# Nanobody variants against a BolA family regulator

Target, a BolA family transcriptional regulator from Hyphomicrobiales: MSLQSRIETKLTAAFSPERLVVVNESHLHAGHHPDIDGTGETHMRVRIVSSAFIGMSRIARHRAINEILKSEIDAGLHALAIEPAVPGETTRW

Starting binder, a 122-residue nanobody (VHH): EVQLVESGGGLVQPGGSLRLSCAASGFTLSSYTSAWYRQAPGKGRELVAGINVYGDTDYADSVKGRFTISRDNAKNTLYLQMNSLRPEDTAVYYCAAFRFAFTAARVDEKYWGQGTLVTVSS

Computed backbone of the complex, before any changes:
């Protein structure tokens, strides 16, 4: 199972999102570090809309997502960008 | 058996006010994130306002400043005070209660009411 698919599965189970978009951005970072050639699954972006975030600060939303994805982060994900929203909140995406 | 029963909908003029109620039975409402959703004809269901177990609230940008969600734990009832109503607020309003797993090992609980119609029209 790819890292992207694992993230999608875990976030769906935890937050039952109305919208979930997981993007592999690793190709945008080729050449920034010696060990990053732009392939693989090293840089991920999560865009998530969920009623689970009702009443949560932006920090609390990020923390909740990081806790769900802790094993993936500990396994060496170099960057995880998180864009969490409640339904009806304006998003750039 | 779990039930959410909405009331208080009706016909109101633009600029008017309504207060919706949602009586919960079969579970303790304050242990759940509670919310009002609405669905206009031909549109999807959208979040209007929500209140979590700690009493913190969120509002859709379109209703912020006009609508107020509240919960009376003693009556096991959720409220939506709607002020400065506009024709765009016309919809069926649904009460909902959610408990989210926050782990892959548990199943979400989601309960929905039957809805109450709000019509804002001259």
């Amino acid at each position: 199972m790819s890292l992207q698919s694992r993230i999608e599965t875990k976030l769906t189970a935890a937050f039952s999102p109305e919208r979930l978009v997981v993007v592999n951005e690793s190709h945008l970072h080729a050449g920034h570090h010696p060990d990053i050639d732009g392939t693989g699954e090293t840089h991920m972006r999560v865009r998530i809309v969920s009623s689970a975030f009702i009443g949560m600060s932006r920090i609390a939303r990020h923390r909740a997502i990081n806790e769900i994805l802790k094993s993936e982060i500990d396994a060496g994900l170099h960057a995880l960008a998180i864009e969490p929203a409640v339904p009806g909140e304006t998003t750039r995406w | 058996e779990v039930q959410l029963v909405e009331s208080g909908g009706g016909l109101v003029q633009p600029g008017g006010s309504l207060r919706l109620s949602c009586a919960a039975s079969g579970f303790t409402l304050s242990s759940y994130t509670s919310a009002w959703y609405r669905q206009a004809p031909g549109k999807g269901r959208e979040l209007v306002a929500g209140i979590n177990v700690y009493g913190d609230t969120d509002y859709a940008d379109s209703v912020k400043g006009r609508f107020t969600i509240s919960r009376d734990n003693a009556k096991n009832t959720l409220y939506l005070q709607m002020n400065s109503l506009r024709p765009e607020d016309t919809a069926v309003y649904y009460c909902a209660a959610f408990r989210f797993a926050f782990t892959a090992a548990r199943v979400d609980e989601k309960y929905w009411g039957q809805g109450t119609l709000v019509t804002v029209s001259s």

The site combined helical residues of the target (Phe15, Ser51, Ala52) with loop residues (Ser16, Ile54, Gly55, Pro87, Thr90). In the starting complex, the binder's CDR3 loop lay against target Phe15, Ser16, Ser51 and Ala52. CDR1 touched target Ile54, and CDR2 hydrogen-bonded to the backbone of target Ile54 and Gly55. The framework also took part, reaching target Ser51, Ile54, Pro87 and Thr90.

All structures and binding outcomes here were computed by a model, and none was measured in an experiment. Each variant carried a mutation in the binder and was compared with the incumbent, the best design up to that point. Residues are numbered sequentially along each chain, without an antibody numbering scheme.

## CDR2 beside target Ile54

As a result of Gly50Phe, predicted affinity toward the target fell. Binder Gly50 had only grazed target Ile54, and with phenylalanine there the model could not place the binder with confidence. Glycine has no side chain, so it probably left room for a close approach that a bulky ring obstructed. The starting design remained the incumbent.

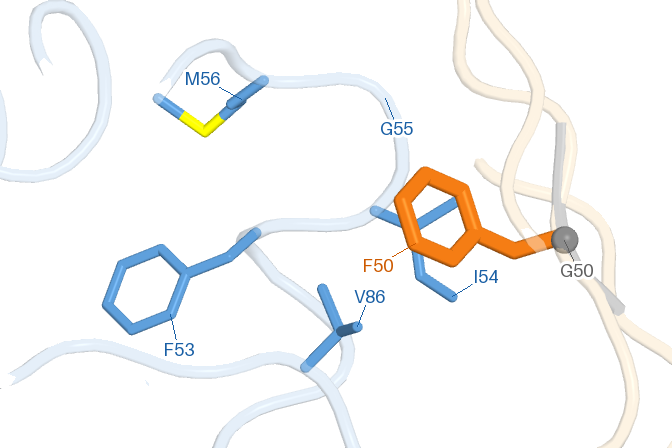
Gly50Phe laid onto the earlier pose, with the old residue in gray, the new side chain in orange and target residues, including Ile54, Gly55 and Val86, in blue. Here and below, any dashes link polar atoms that lie close in one sampled model; the discussion ignores those that don't recur across predictions.

## CDR3 around target Phe15 and Ala52

Here is what Phe100Gln did to this binder: it lowered the modelled affinity. Binder Phe100 had rested against target Phe15, Ser16, Ser51 and Ala52, bridging two stretches far apart in sequence. The glutamine variant had no reliable binding arrangement and was dropped. A flexible polar amide was presumably a poor substitute for the broad nonpolar face of the ring.

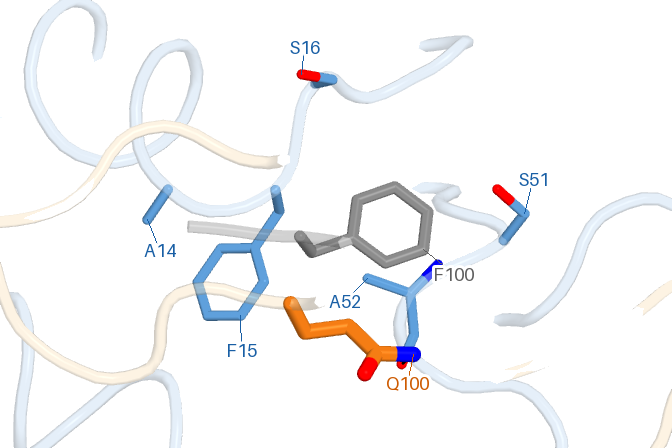
Phe100Gln with target Phe15, Ser16, Ser51 and Ala52.

Phe102Ser was worth a look, because it impaired predicted binding. Binder Phe102 had packed against target Phe15, whereas the serine variant could not be docked convincingly. Serine is short and polar, and it likely could not cover the hydrophobic surface that the ring had reached. Phenylalanine stayed.

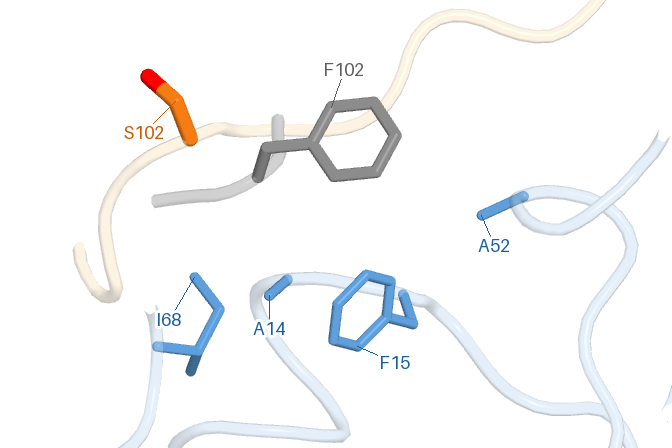
Phe102Ser with target Ala14, Phe15, Ala52 and Ile68.

With Phe102Tyr, computed affinity was neither appreciably gained nor lost. Binder Tyr102 kept the packing on target Phe15, added packing on target Ala52 and hydrogen-bonded to that residue's backbone. Its own backbone also bonded to that of target Ala14. The retained ring plausibly explained the tolerance, while the new bonds may only have repaid the cost of taking polar groups out of water. The incumbent kept Phe102.

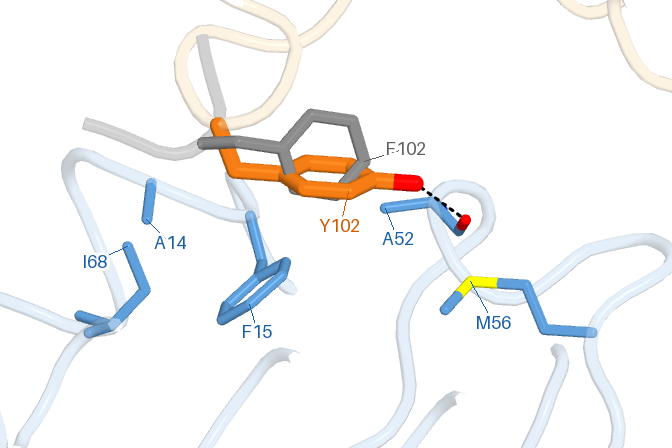
Phe102Tyr with target Ala14, Phe15, Ala52, Met56 and Ile68.

The effect of Ala101Leu was to lower the expected affinity. Binder Ala101, between Phe100 and Phe102, had made only glancing contact with target Ala13 and Ala14. Leucine left the binder's placement uncertain and was not kept. A light contact need not mean spare room, and the larger side chain may have held the loop away from the target helix.

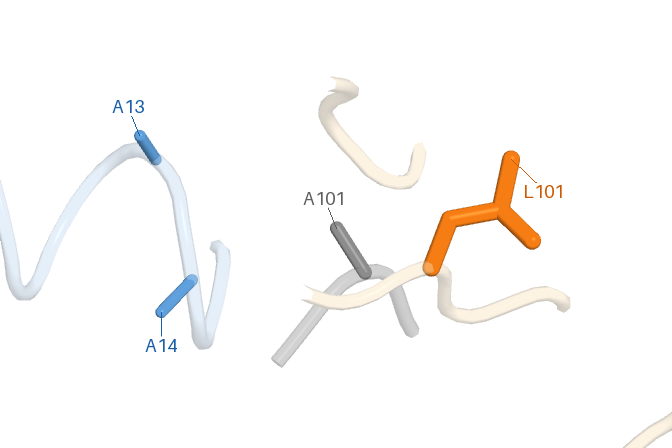
Ala101Leu beside target Ala13 and Ala14.

## The flanks near target Val86 and Lys10

Asp58Trp deserved attention, because it improved predicted binding. Binder Asp58, in CDR2, had hydrogen-bonded to the backbone of target Gly55. Tryptophan gave up that bond and packed against target Val86 and Glu89 in a different loop. The large indole probably buried enough surface to outweigh the lost bond, and removing a negative charge near target Glu89 may also have helped. This variant became the incumbent.

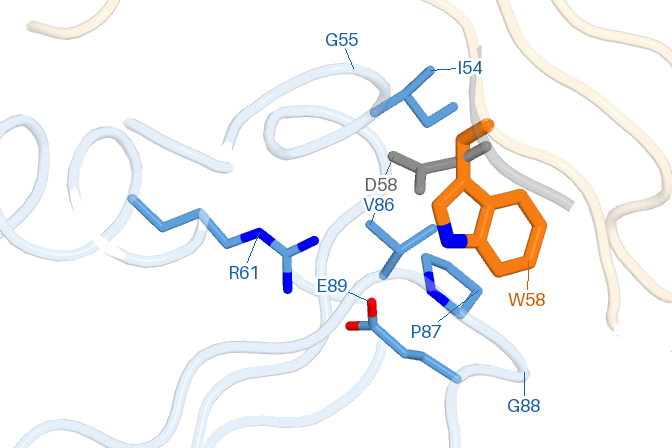
Asp58Trp with target Gly55, Arg61, Val86, Pro87 and Glu89.

As a result of Ala104Trp, modelled affinity declined. Binder Ala104, in CDR3, lay against target Lys10, and tryptophan touched the same residue without finding another partner. The contacts did not explain the decline, although a large side chain might have disturbed the loop. Alanine was retained.

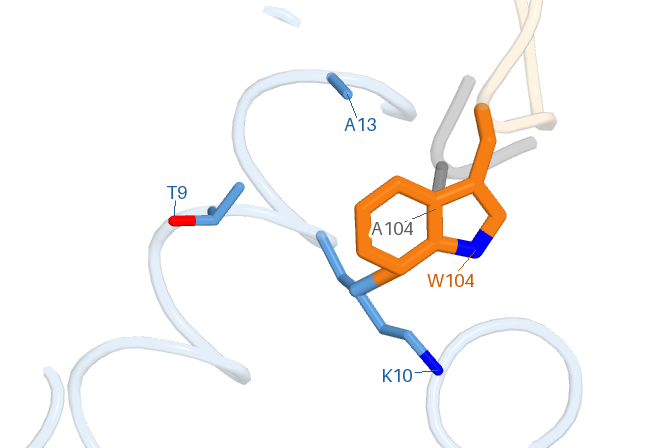
Ala104Trp with target Thr9, Lys10 and Ala13.

Here is what Trp58Leu did: it lowered predicted affinity sharply. Where binder Trp58 had covered target Val86 and Glu89, leucine yielded no trustworthy complex. Hydrophobic character alone was apparently insufficient, which suggested that the reach and flat shape of the indole mattered. The earlier aspartate had at least offered a hydrogen bond, something a leucine side chain cannot supply. Trp58 was carried forward.

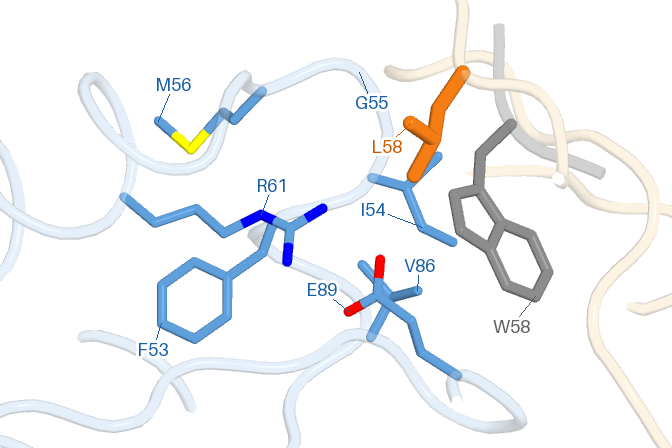
Trp58Leu with target Ile54, Gly55, Arg61, Val86 and Glu89.

## The target segment from Ser51 to Gly55

Asn52Phe merited a look, because it severely impaired computed binding. In the incumbent, binder Asn52 of CDR2 hydrogen-bonded to the backbone of target Ile54. With phenylalanine, the model settled on no dependable arrangement. The ring could not replace that bond and was probably too large to sit so near the target's main chain, so asparagine stayed.

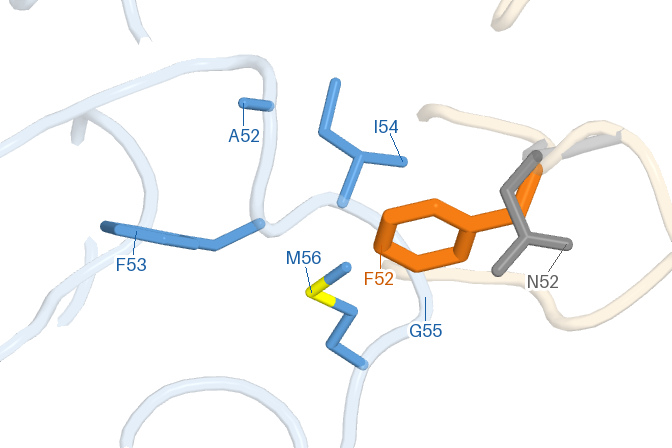
Asn52Phe laid onto the earlier pose, with target Ala52 through Met56.

With Phe100Ile, a great deal of predicted affinity was lost. Binder Phe100 packed against target Phe15, Ser51 and Ala52 in the incumbent, and the isoleucine variant could not be positioned reliably. Isoleucine preserved the hydrophobicity, but it is shorter and branches close to the backbone, so it likely could not span the same patch. It was set aside.

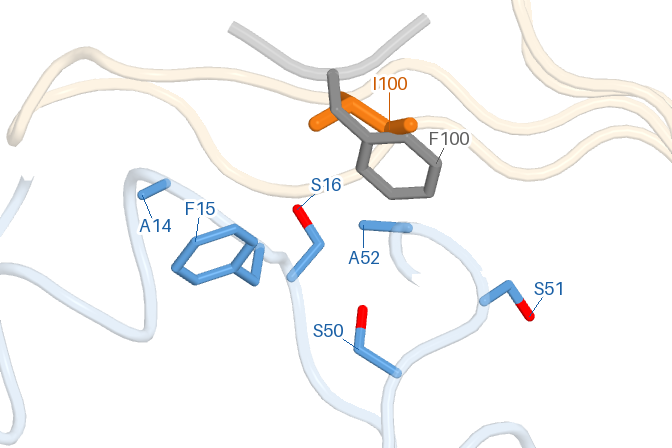
Phe100Ile with target Phe15, Ser16, Ser51 and Ala52.

What Phe100Leu did was to lower the modelled affinity by a wide margin. Again, the ring's contacts with target Phe15, Ser51 and Ala52 gave way to an uncertain complex. Leucine branches farther out than isoleucine, so branching near the backbone could hardly be the whole explanation. Together with the glutamine variant, these results pointed to a need for a flat aromatic surface, and Phe100 was kept.

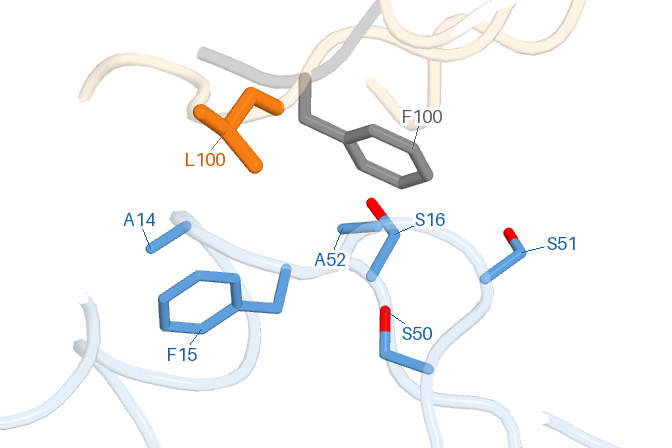
Phe100Leu with target Phe15, Ser16, Ser51 and Ala52.

## CDR3 along target Lys10 to Ser16

Lys110Ser was of interest, because it hardly moved predicted binding. Binder Lys110 had hydrogen-bonded to the backbone of target Ser16, while the shorter serine made no lasting contact. That bond seemed to contribute little, as is common when a flexible lysine can be satisfied equally well by water. The incumbent was unchanged.

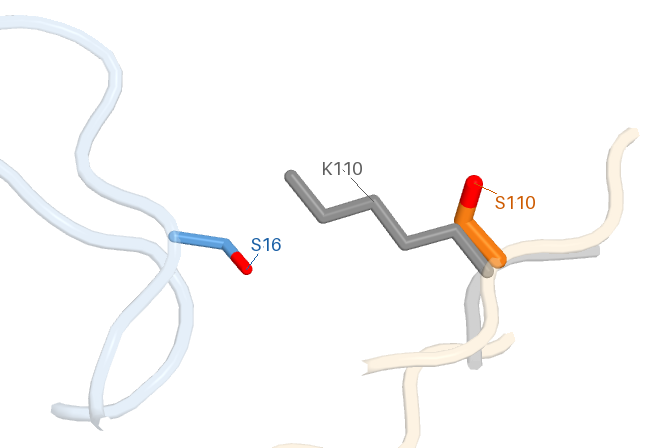
Lys110Ser beside target Ser16.

As a result of Ala104Arg, expected affinity dropped. The packing of binder Ala104 against target Lys10 disappeared, and arginine found no stable partner. Repulsion between the positive charges was possible, but neutral tryptophan had also fared worse here. A preference for a small side chain fitted both results, and alanine stayed.

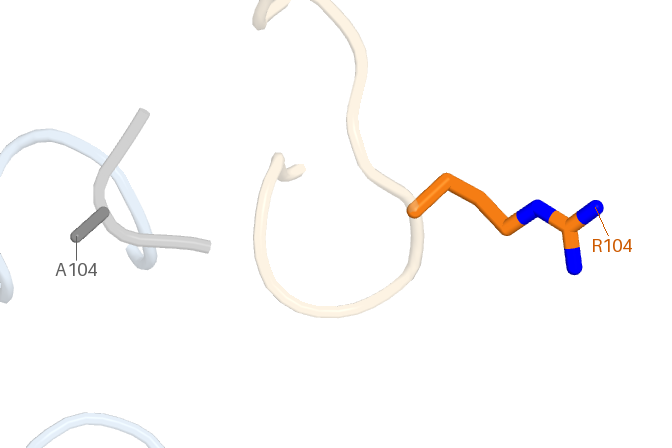
Ala104Arg, with the old binder laid onto the new pose and no target residue near enough to be drawn.

Here is what Asp108Asn did to the binder: it raised predicted affinity. Binder Asp108 had hydrogen-bonded to target Ser16. Asparagine instead packed against that serine and bonded to the backbone of target Ala13. Across the interface, binder Asn52 regained a bond to the backbone of target Gly55.

Asparagine is nearly the same size as aspartate, but it is neutral and can donate hydrogen bonds. That probably suited the backbone carbonyls near the end of the target helix. The variant, now Asp58Trp+Asp108Asn, became the incumbent.

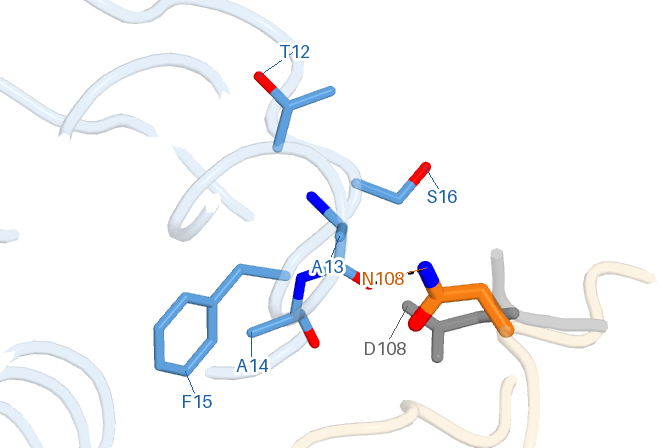
Asp108Asn with target Thr12 through Ser16.

## CDR2 around target Gly55

Thr57Leu was worth a look, because it improved modelled binding. Threonine and leucine alike only brushed target Gly55, so direct contact did not account for the gain. The new contacts appeared in CDR3, where binder Ala101 now packed against target Ala14 and formed a backbone-to-backbone hydrogen bond with it. Leucine may have shifted how the whole binder sat, though the link was unclear. The mutation joined the incumbent.

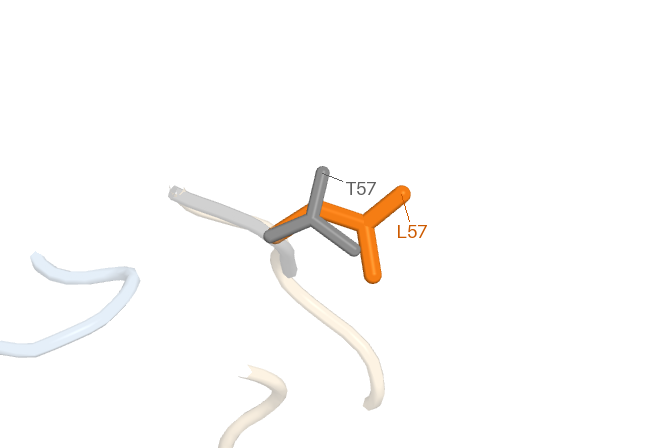
Thr57Leu, with no target residue close enough to be drawn.

With Asn52Thr, computed affinity fell steeply. Binder Asn52 had been bonding to the backbones of target Ile54 and Gly55, and the threonine variant gave no credible docking. Threonine is polar, but its hydroxyl probably lacked the reach and geometry of the amide. Since a large ring and a small polar residue had both done badly, the amide itself seemed important, and it was retained.

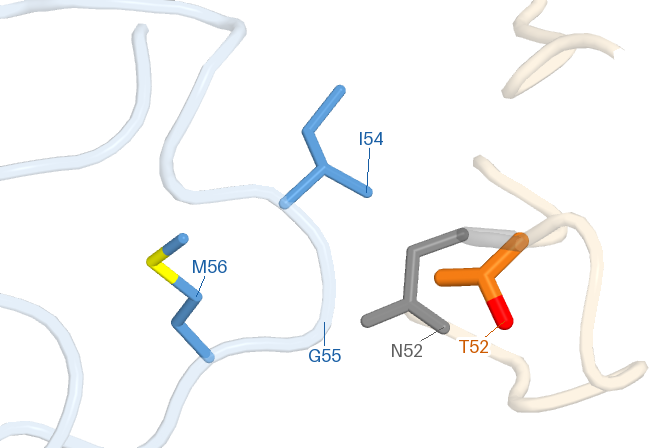
Asn52Thr with target Ile54, Gly55 and Met56.

## CDR3 at target Phe15 and Ser16

The effect of Phe102Glu was a large reduction in predicted affinity. In this incumbent, binder Phe102 nestled among target Ala14, Phe15, Ala52, Met56, Ala64 and Ile68, and its backbone bonded to that of target Ala14. Glutamate kept only a faint contact with target Ile68.

The losses spread: binder Asn52 lost its bond to target Gly55, binder Phe100 its packing on target Ser16, and binder Ala101 its backbone bond to target Ala14. Burying a charge among nonpolar side chains is costly, which likely loosened the loop. This agreed with the earlier results, where tyrosine was tolerated and serine was not. Phe102 stayed.

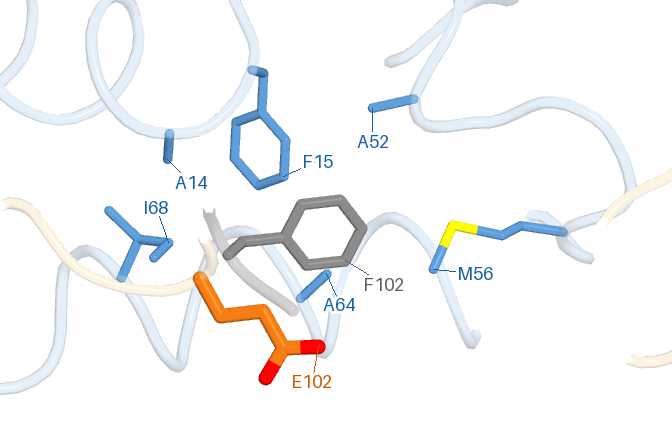
Phe102Glu with target Ala14, Phe15, Ala52, Met56, Ala64 and Ile68.

Lys110Gln merited attention, because it left expected binding about where it was. Binder Lys110 had hydrogen-bonded to both the backbone and the side chain of target Ser16. Glutamine held no persistent contact, while binder Tyr37 in the framework gained a bond to target Ser51. That may have offset the loss, but the similar result with serine suggested that the lysine was simply dispensable. The incumbent stood.

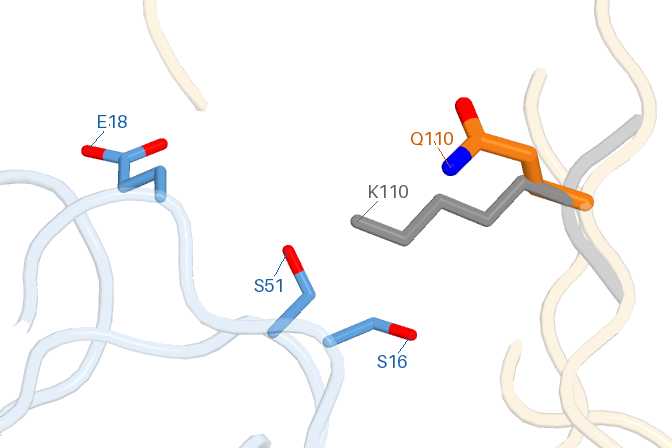
Lys110Gln with target Ser16, Glu18 and Ser51.

## The interface as a whole

The best design was Thr57Leu+Asp58Trp+Asp108Asn. It was predicted to bind far better than the start, and its interface was modelled with confidence.

Final sequence: EVQLVESGGGLVQPGGSLRLSCAASGFTLSSYTSAWYRQAPGKGRELVAGINVYGDLWYADSVKGRFTISRDNAKNTLYLQMNSLRPEDTAVYYCAAFRFAFTAARVNEKYWGQGTLVTVSS

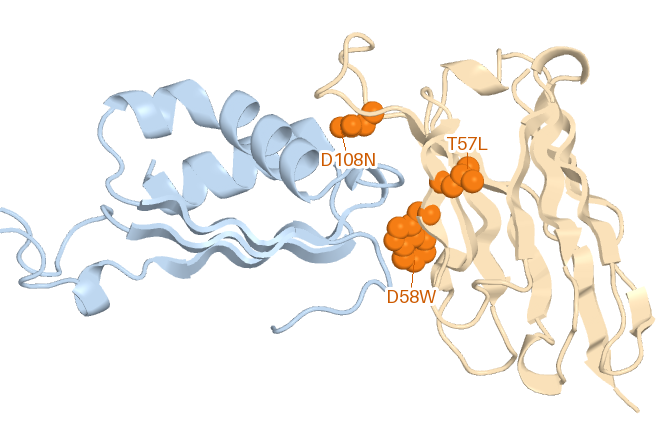
The whole final complex, with the target in pale blue, the binder in pale orange and the side chains from Thr57Leu+Asp58Trp+Asp108Asn as orange spheres.

The predictions favored a binder with aromatic rings at positions 100, 102 and 58. Phe100 bridged target Phe15, Ser16, Ser51 and Ala52. Phe102 occupied the nonpolar patch around target Phe15, Met56 and Ile68, and tyrosine served about as well in the starting design. Trp58 extended the interface to target Val86 and Glu89.

Around those rings, the predictions favored neutral amides that could bond to the target's backbone: binder Asn52 for target Ile54 and Gly55, and binder Asn108 for target Ala13. Leucine was preferred to threonine at binder position 57, apparently for an indirect reason, while position 110 accepted serine or glutamine with little change.

The mutations to avoid, by these predictions, were those that enlarged binder Gly50, Ala101 or Ala104, removed the amide of Asn52, exchanged the rings at 58 or 100 for nonaromatic side chains, or put a small polar or acidic residue at 102.